Engineer: The target is an Hpt domain-containing protein from a Gemmatimonadota bacterium: MTAAFIPSGQPEPEFMARIREMFVEGLPDRLARMRRGLERVEADLREGRPPAAHGVEDLFLAAHSLKGTAPSVGAVDVGWESGRLSETAEDWSPENPPDPDQLTRARSALSRVEQACEAYRSQWAAAQGPPSDSGTDTRSG

The starting nanobody, numbered sequentially: QVQLQESGGGLVQAGGSLRLSCAVSGITMGGLLMYWYRQAPGKQRELVAIILDDGKSDYADSAKGRFTISRDNTKNTVYLQMDNLKPEDTAVYYCNARLYNRKYWGQGTQVTVSS

Here is the predicted structure of the unmutated complex.
Amino acid sequence: MTAAFIPSGQPEPEFMARIREMFVEGLPDRLARMRRGLERVEADLREGRPPAAHGVEDLFLAAHSLKGTAPSVGAVDVGWESGRLSETAEDWSPENPPDPDQLTRARSALSRVEQACEAYRSQWAAAQGPPSDSGTDTRSG
Amino acid sequence: QVQLQESGGGLVQAGGSLRLSCAVSGITMGGLLMYWYRQAPGKQRELVAIILDDGKSDYADSAKGRFTISRDNTKNTVYLQMDNLKPEDTAVYYCNARLYNRKYWGQGTQVTVSS
Repeated sequence: MTAAFIPSGQPEPEFMARIREMFVEGLPDRLARMRRGLERVEADLREGRPPAAHGVEDLFLAAHSLKGTAPSVGAVDVGWESGRLSETAEDWSPENPPDPDQLTRARSALSRVEQACEAYRSQWAAAQGPPSDSGTDTRSG
Repeated sequence: QVQLQESGGGLVQAGGSLRLSCAVSGITMGGLLMYWYRQAPGKQRELVAIILDDGKSDYADSAKGRFTISRDNTKNTVYLQMDNLKPEDTAVYYCNARLYNRKYWGQGTQVTVSS
């Protein structure tokens, strides 16, 4: 299906497919890290404690990483929503905890990251269909 | 601001090994896709290996089984271990980083494999 001719100077389609596959395989772990981070921050604040640094770190670093990586594999919406989450949590710390509105925005942003990841995963799965493999462009590397 | 500096190139006999390093400064490596490219005289630049920020990696067919890409986020450095080198591996090797639409290139390091 996608045996399209690849312009000179770009990675071959087969190599790009492998990069996307690696990205998709890593999404569950990335999402789990963001969930754990946010859950920990929410729990600490409910109990009247400052958020643990590692909870904030898990959330922010995973979101920031996904913001950077996702657009490179064509997961533009994943990158955008992860960026929103990263921006929301950027200044959070034990000394600068989020307020309730920030927590609500972060929870909503995480839900949108999850939805974007599922959409990308579904789009990727459909593109992989029966491998017509049309000529993956990485054959003669 | 952001700089990539390769090192570790040189002259080596066929069958030998080299380890290339790419030191990244001005930015932390979390979120960066890191690549090694190479360009032999008279040929187009080609991708050799990629490593994602979570450590997953892959290789061009010509490098599989002989080259290993790795990253050490505490040293902000990416490596390319090259074993069983062949004269065909002779090229300038470039480190490349991508953060969204931004691309950063190193200056290149020469690898020469003699027969």

Analyst: All structures and binding outcomes here come from computation, not measurement.

Engineer: What happens with the binder's Gly30 to Tyr and Asp58 to Ile?

Analyst: The pair is predicted to boost binding greatly and becomes the incumbent. In CDR1, Tyr30 reaches the target's Leu61, where glycine only grazed His64. In CDR2, Ile58 gives up a salt bridge to the target's Arg18 but lies against Phe15, Arg18, Ile19 and Met22. That largely greasy patch plausibly suits isoleucine, though either substitution could drive the gain.

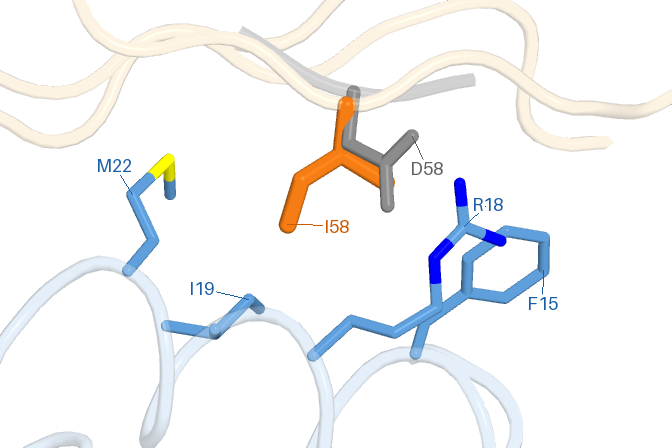
Asp58 to Ile beside Phe15, Arg18, Ile19 and Met22, with the old side chain gray, the new orange and target residues blue. Dashes in these pictures mark polar contacts in a single prediction; the text goes by what most predictions agree on, which may be fewer bonds.

Engineer: Next is Arg98 to Gln, in CDR3.

Analyst: The modelled interaction gets stronger, so Gln98 stays. Arginine only brushed the target's Gln10 and Ser72, and glutamine only brushes Ser72, which explains little. Elsewhere, the binder's Ile50 gains contact with the target's Phe15.

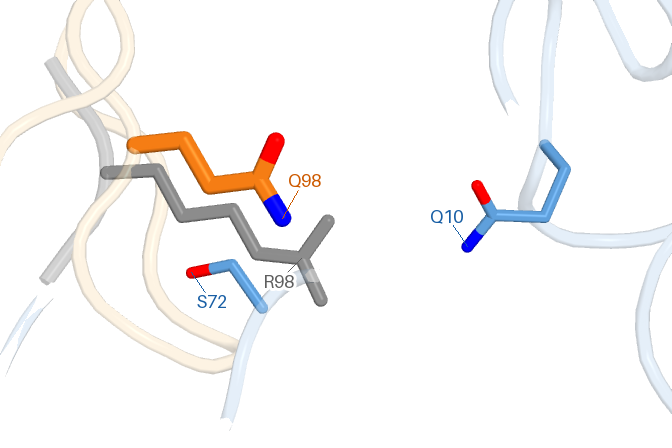
Arg98 to Gln near the target's Gln10 and Ser72.

Engineer: And Gly31 to Ala with Leu33 to Phe, both in CDR1?

Analyst: Predicted binding falls sharply. Gly31 hydrogen-bonded through its backbone to the target's Thr69, and alanine loses that hold. Phe33 adds the target's Ile19 and Thr69 to leucine's contact with Ser72, so touching more is no guarantee of a better fit.

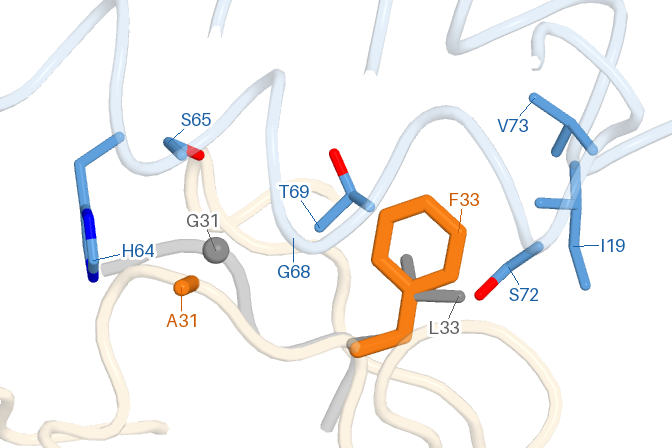
Gly31 to Ala and Leu33 to Phe around the target's Ile19, Thr69 and Ser72.

Engineer: What about Tyr100 to Phe with Asn101 to Gly, in CDR3?

Analyst: They are predicted to diminish binding. Tyr100 rested on the target's Pro71, its backbone bonded to Ser72; phenylalanine moves to Lys67 and Gly68, bonding to the latter's backbone. Asn101 had no stable contact, and glycine makes only glancing ones. The blame can't be divided.

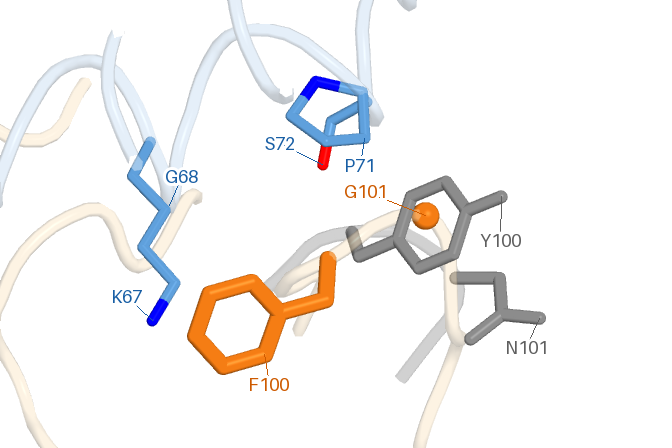
Tyr100 to Phe and Asn101 to Gly near the target's Lys67, Gly68, Pro71 and Ser72.

Engineer: Suppose Tyr100 to Phe comes with Lys56 to Ser in CDR2.

Analyst: The modelled interaction gets much weaker. The shorter Ser56 keeps the target's Met22 but loses Gly26. Phe100 touches the target's Lys67 and Pro71, again without the bond to Ser72.

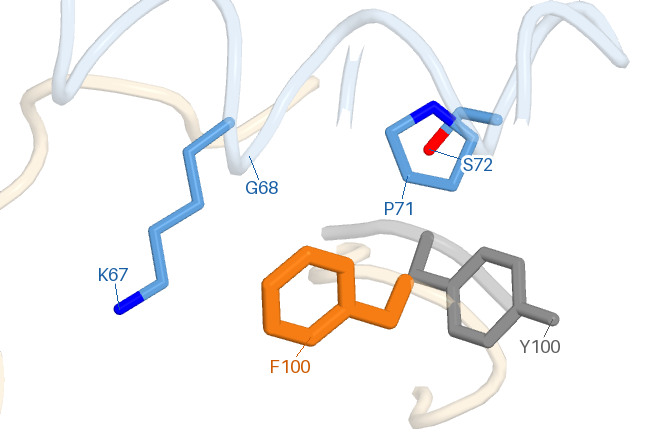
Tyr100 to Phe beside the target's Lys67, Pro71 and Ser72.

Engineer: How do Tyr30 to Gly and Lys56 to Arg fare?

Analyst: They are predicted to diminish binding greatly. Removing the ring forfeits the target's Leu61. Arg56 keeps the positive charge and bonds to the backbone of the target's Met22, but it too loses Gly26.

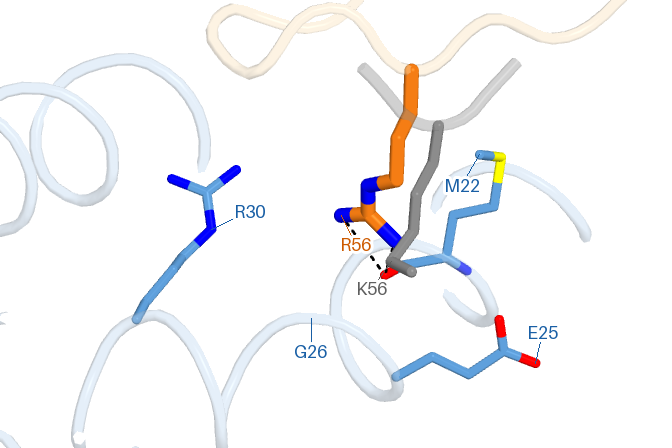
Lys56 to Arg near the target's Met22 and Gly26.

Engineer: Then Tyr30 to His with Leu32 to Phe?

Analyst: Modelled binding drops steeply. His30 meets the target's His64 instead of Leu61, and Phe32 loses leucine's faint touch on Thr69. Between them, the binder's Gly31 loses its bonds to Thr69, suggesting a disturbed loop.

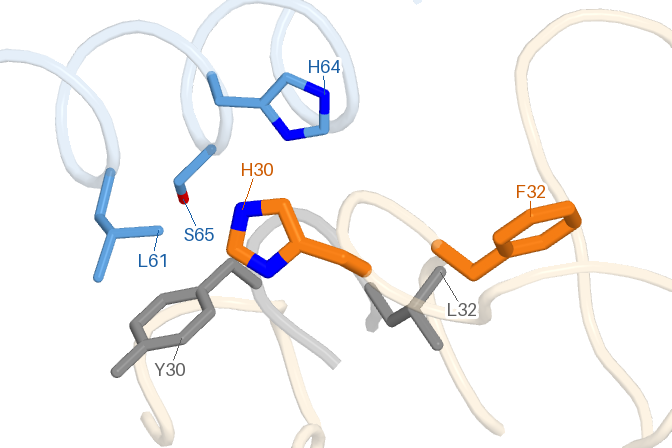
Tyr30 to His and Leu32 to Phe near the target's Leu61, His64 and Ser65.

Engineer: In CDR2, what of Asp54 to Ile and Lys56 to Tyr?

Analyst: The modelled interaction is far weaker. Ile54 touches the target's Gly26 and Arg30 but cannot keep aspartate's salt bridge to that arginine. Tyr56 adds the target's Glu25 to lysine's contacts. The lost charge pairing is a plausible cause, though not isolated.

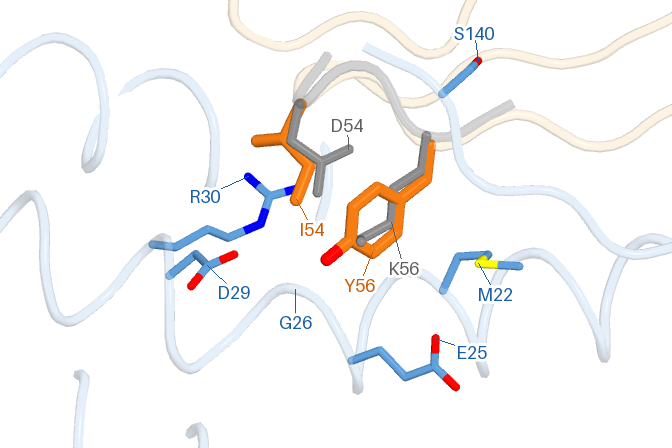
Asp54 to Ile and Lys56 to Tyr by the target's Met22, Glu25, Gly26 and Arg30.

Engineer: What does Leu33 to Phe do alone?

Analyst: It is enough to diminish predicted binding greatly. The ring trades the target's Ser72 for Ile19 and Thr69, while the binder's Gly31 loses its bonds to Thr69. The added bulk probably pushes CDR1 out of position.

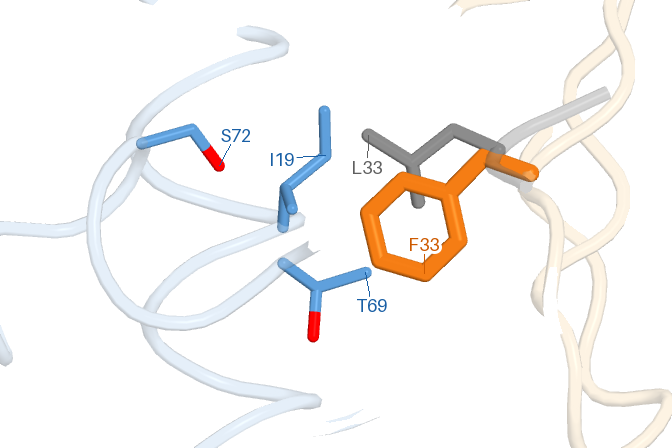
Leu33 to Phe among the target's Ile19, Thr69 and Ser72.

Engineer: And Gly31 to Gln with Asp53 to Tyr?

Analyst: Predicted binding is much weaker, and the complex is too uncertain to read new contacts from. Gly31 had held the target's Thr69, while Asp53 in CDR2 formed a salt bridge with the target's Arg30 and hydrogen bonds to Ser65 and Thr69. Larger residues may not fit this polar cluster.

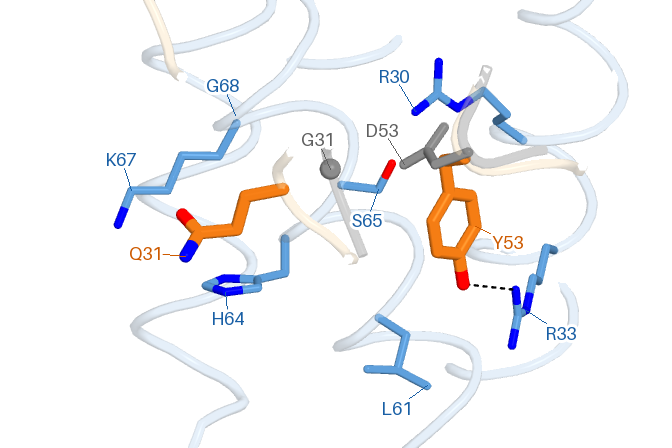
Gly31 to Gln and Asp53 to Tyr near the target's Arg30, His64 and Ser65.

Engineer: What follows from Tyr35 to Val and Leu52 to Val?

Analyst: A large loss in modelled binding. Leu52 in CDR2 nestled against the target's Met22 and Phe23, and valine seems too short to fill that space. Val35 in CDR1 loses tyrosine's light contact with the target's Ile19.

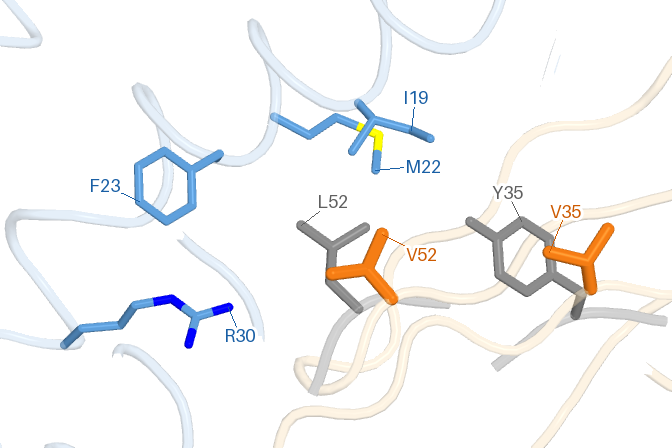
Tyr35 to Val and Leu52 to Val near the target's Ile19, Met22 and Phe23.

Engineer: How about Tyr30 to Asp with Tyr35 to His?

Analyst: The modelled interaction weakens greatly, and the binder shifts on the target. Asp30 exchanges contact with the target's Leu61 for a backbone hydrogen bond to His64, and His35 finds no lasting partner. The binder's Gly31 also lets go of Thr69.

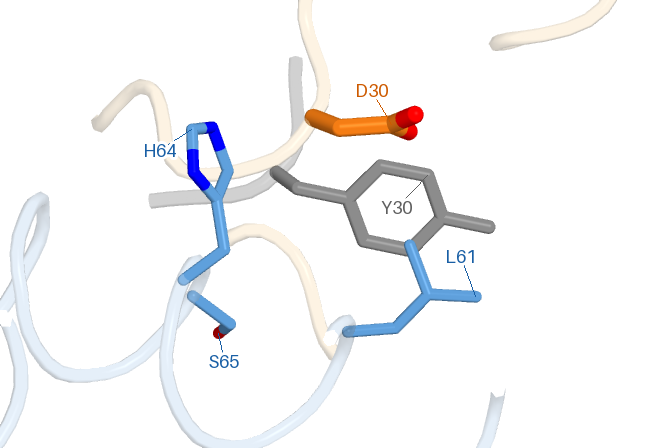
Tyr30 to Asp near the target's Leu61, His64 and Ser65.

Engineer: And Gly31 to Ala by itself?

Analyst: That is predicted to diminish binding sharply. The backbone bonds to the target's Thr69 give way to fleeting contacts with His64, Ser65, Gly68 and Thr69. Glycine probably allows a close approach or backbone shape that even a methyl group hinders.

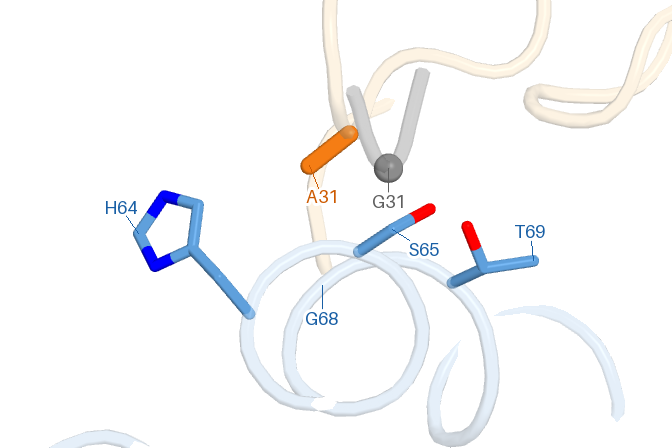
Gly31 to Ala against the target's His64, Ser65, Gly68 and Thr69.

Engineer: What about Tyr30 to Phe?

Analyst: The modelled interaction gets weaker. Both rings lie against the target's Leu61, so the hydroxyl seems to matter, though the contacts don't show why.

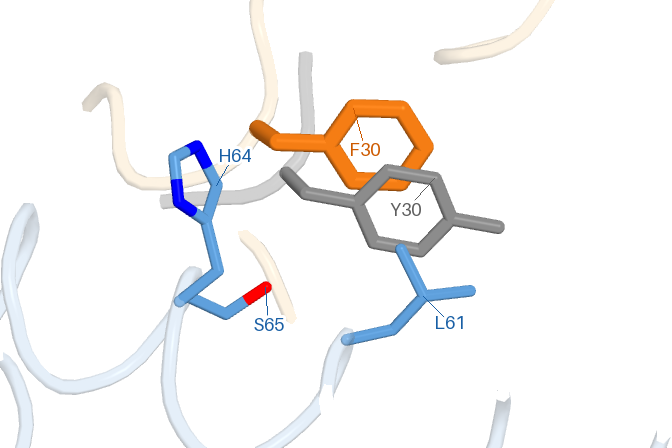
Tyr30 to Phe beside the target's Leu61.

Engineer: In CDR3, Leu99 to Gln?

Analyst: It is predicted to diminish binding. Leucine sat against the target's Gly68, which glutamine only skims, and the binder's Tyr100 loses its bond to Ser72. A nonpolar side chain may better cover the flat spot a glycine leaves on a helix.

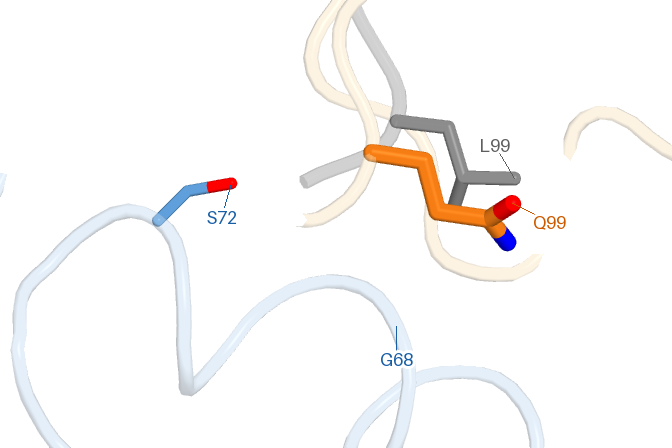
Leu99 to Gln near the target's Gly68 and Ser72.

Engineer: What do Leu32 to Ala and Ser57 to Thr bring?

Analyst: They are predicted to boost binding, making a new incumbent. Before and after, position 32 only grazes the target's Thr69 and position 57 its Met22, so the effect is probably indirect. The binder's Tyr100 gains the target's Lys67 and a backbone bond to Gly68, although Leu52 loses Phe23 and Asp53 its bond to Ser65.

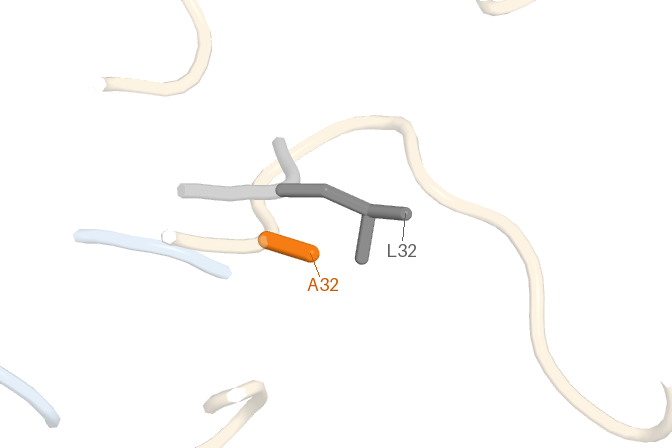
Leu32 to Ala, with no target residue near enough to draw.

Engineer: On that background, Gly31 to Gln with Tyr35 to Ser?

Analyst: Modelled binding gets far weaker. Gln31 bonds to the target's His64 and keeps a backbone bond to Thr69. But Tyr35 now rests on the target's Pro11, a contact serine loses, and the binder's Tyr37 releases the target's Gly9. Either substitution could be responsible.

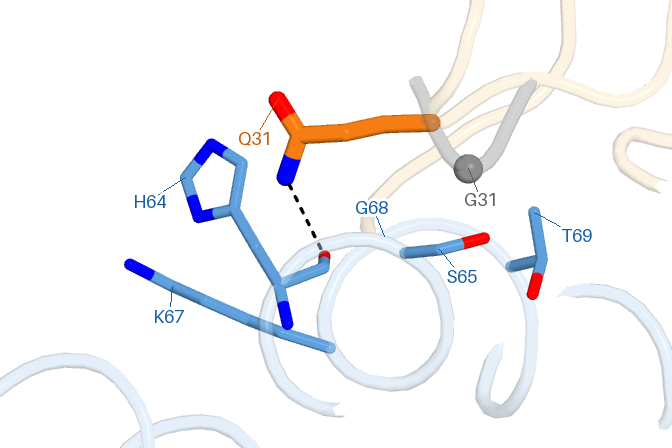
Gly31 to Gln near the target's His64 and Thr69.

Engineer: And Gly31 to Ala, now with Ala32 beside it?

Analyst: The modelled interaction gets weaker, by less than before. Alanine settles against the target's His64 and Ser65 but again forfeits the bonds to Thr69.

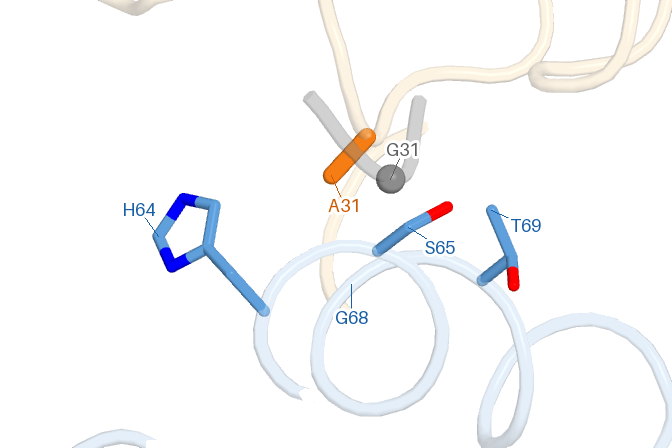
Gly31 to Ala beside the target's His64, Ser65 and Thr69.

Engineer: Which design comes out best?

Analyst: The incumbent with Tyr30, Ala32, Thr57, Ile58 and Gln98, predicted to bind far more strongly than the start, with a confidently modelled interface: QVQLQESGGGLVQAGGSLRLSCAVSGITMYGALMYWYRQAPGKQRELVAIILDDGKTIYADSAKGRFTISRDNTKNTVYLQMDNLKPEDTAVYYCNAQLYNRKYWGQGTQVTVSS

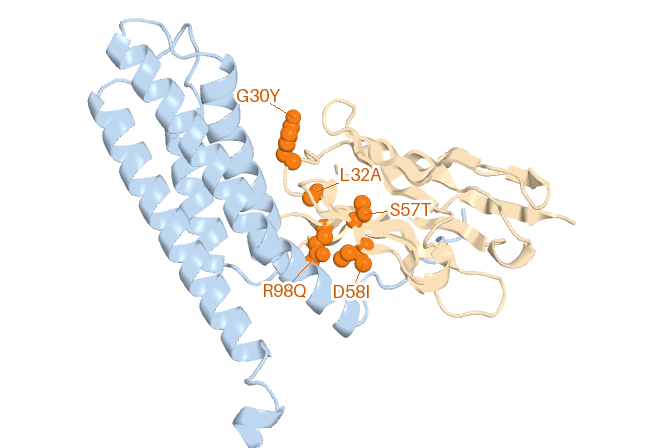
The final complex, target pale blue and binder pale orange, with side chains changed from the start as orange spheres.

Engineer: So what does this target want from a binder?

Analyst: The predictions favor nonpolar side chains over the target's Phe15, Ile19 and Met22, supplied by the binder's Leu47, Ile50, Leu52 and Ile58. They favor tyrosine at binder position 30 against the target's Leu61, and glycine at 31 bonding to Thr69. Asp53 provides a negative charge for the target's Arg30, though it was never replaced alone.

In CDR3, they favor glutamine over arginine at 98 and leucine at 99 against the target's Gly68, with Tyr100 and Asn101 covering the stretch from Lys67 to Ser72. The binder's Tyr35, Tyr37, Lys103 and Trp105 hold the target's loop from Ile6 to Pro11.

The clearest things to avoid are a side chain at binder position 31, phenylalanine at 30 or 33, and glutamine at 99. On evidence from paired substitutions only, the predictions also discourage shrinking Tyr35 or Leu52, removing the charge from Asp53 or Asp54, and replacing Lys56 or Tyr100.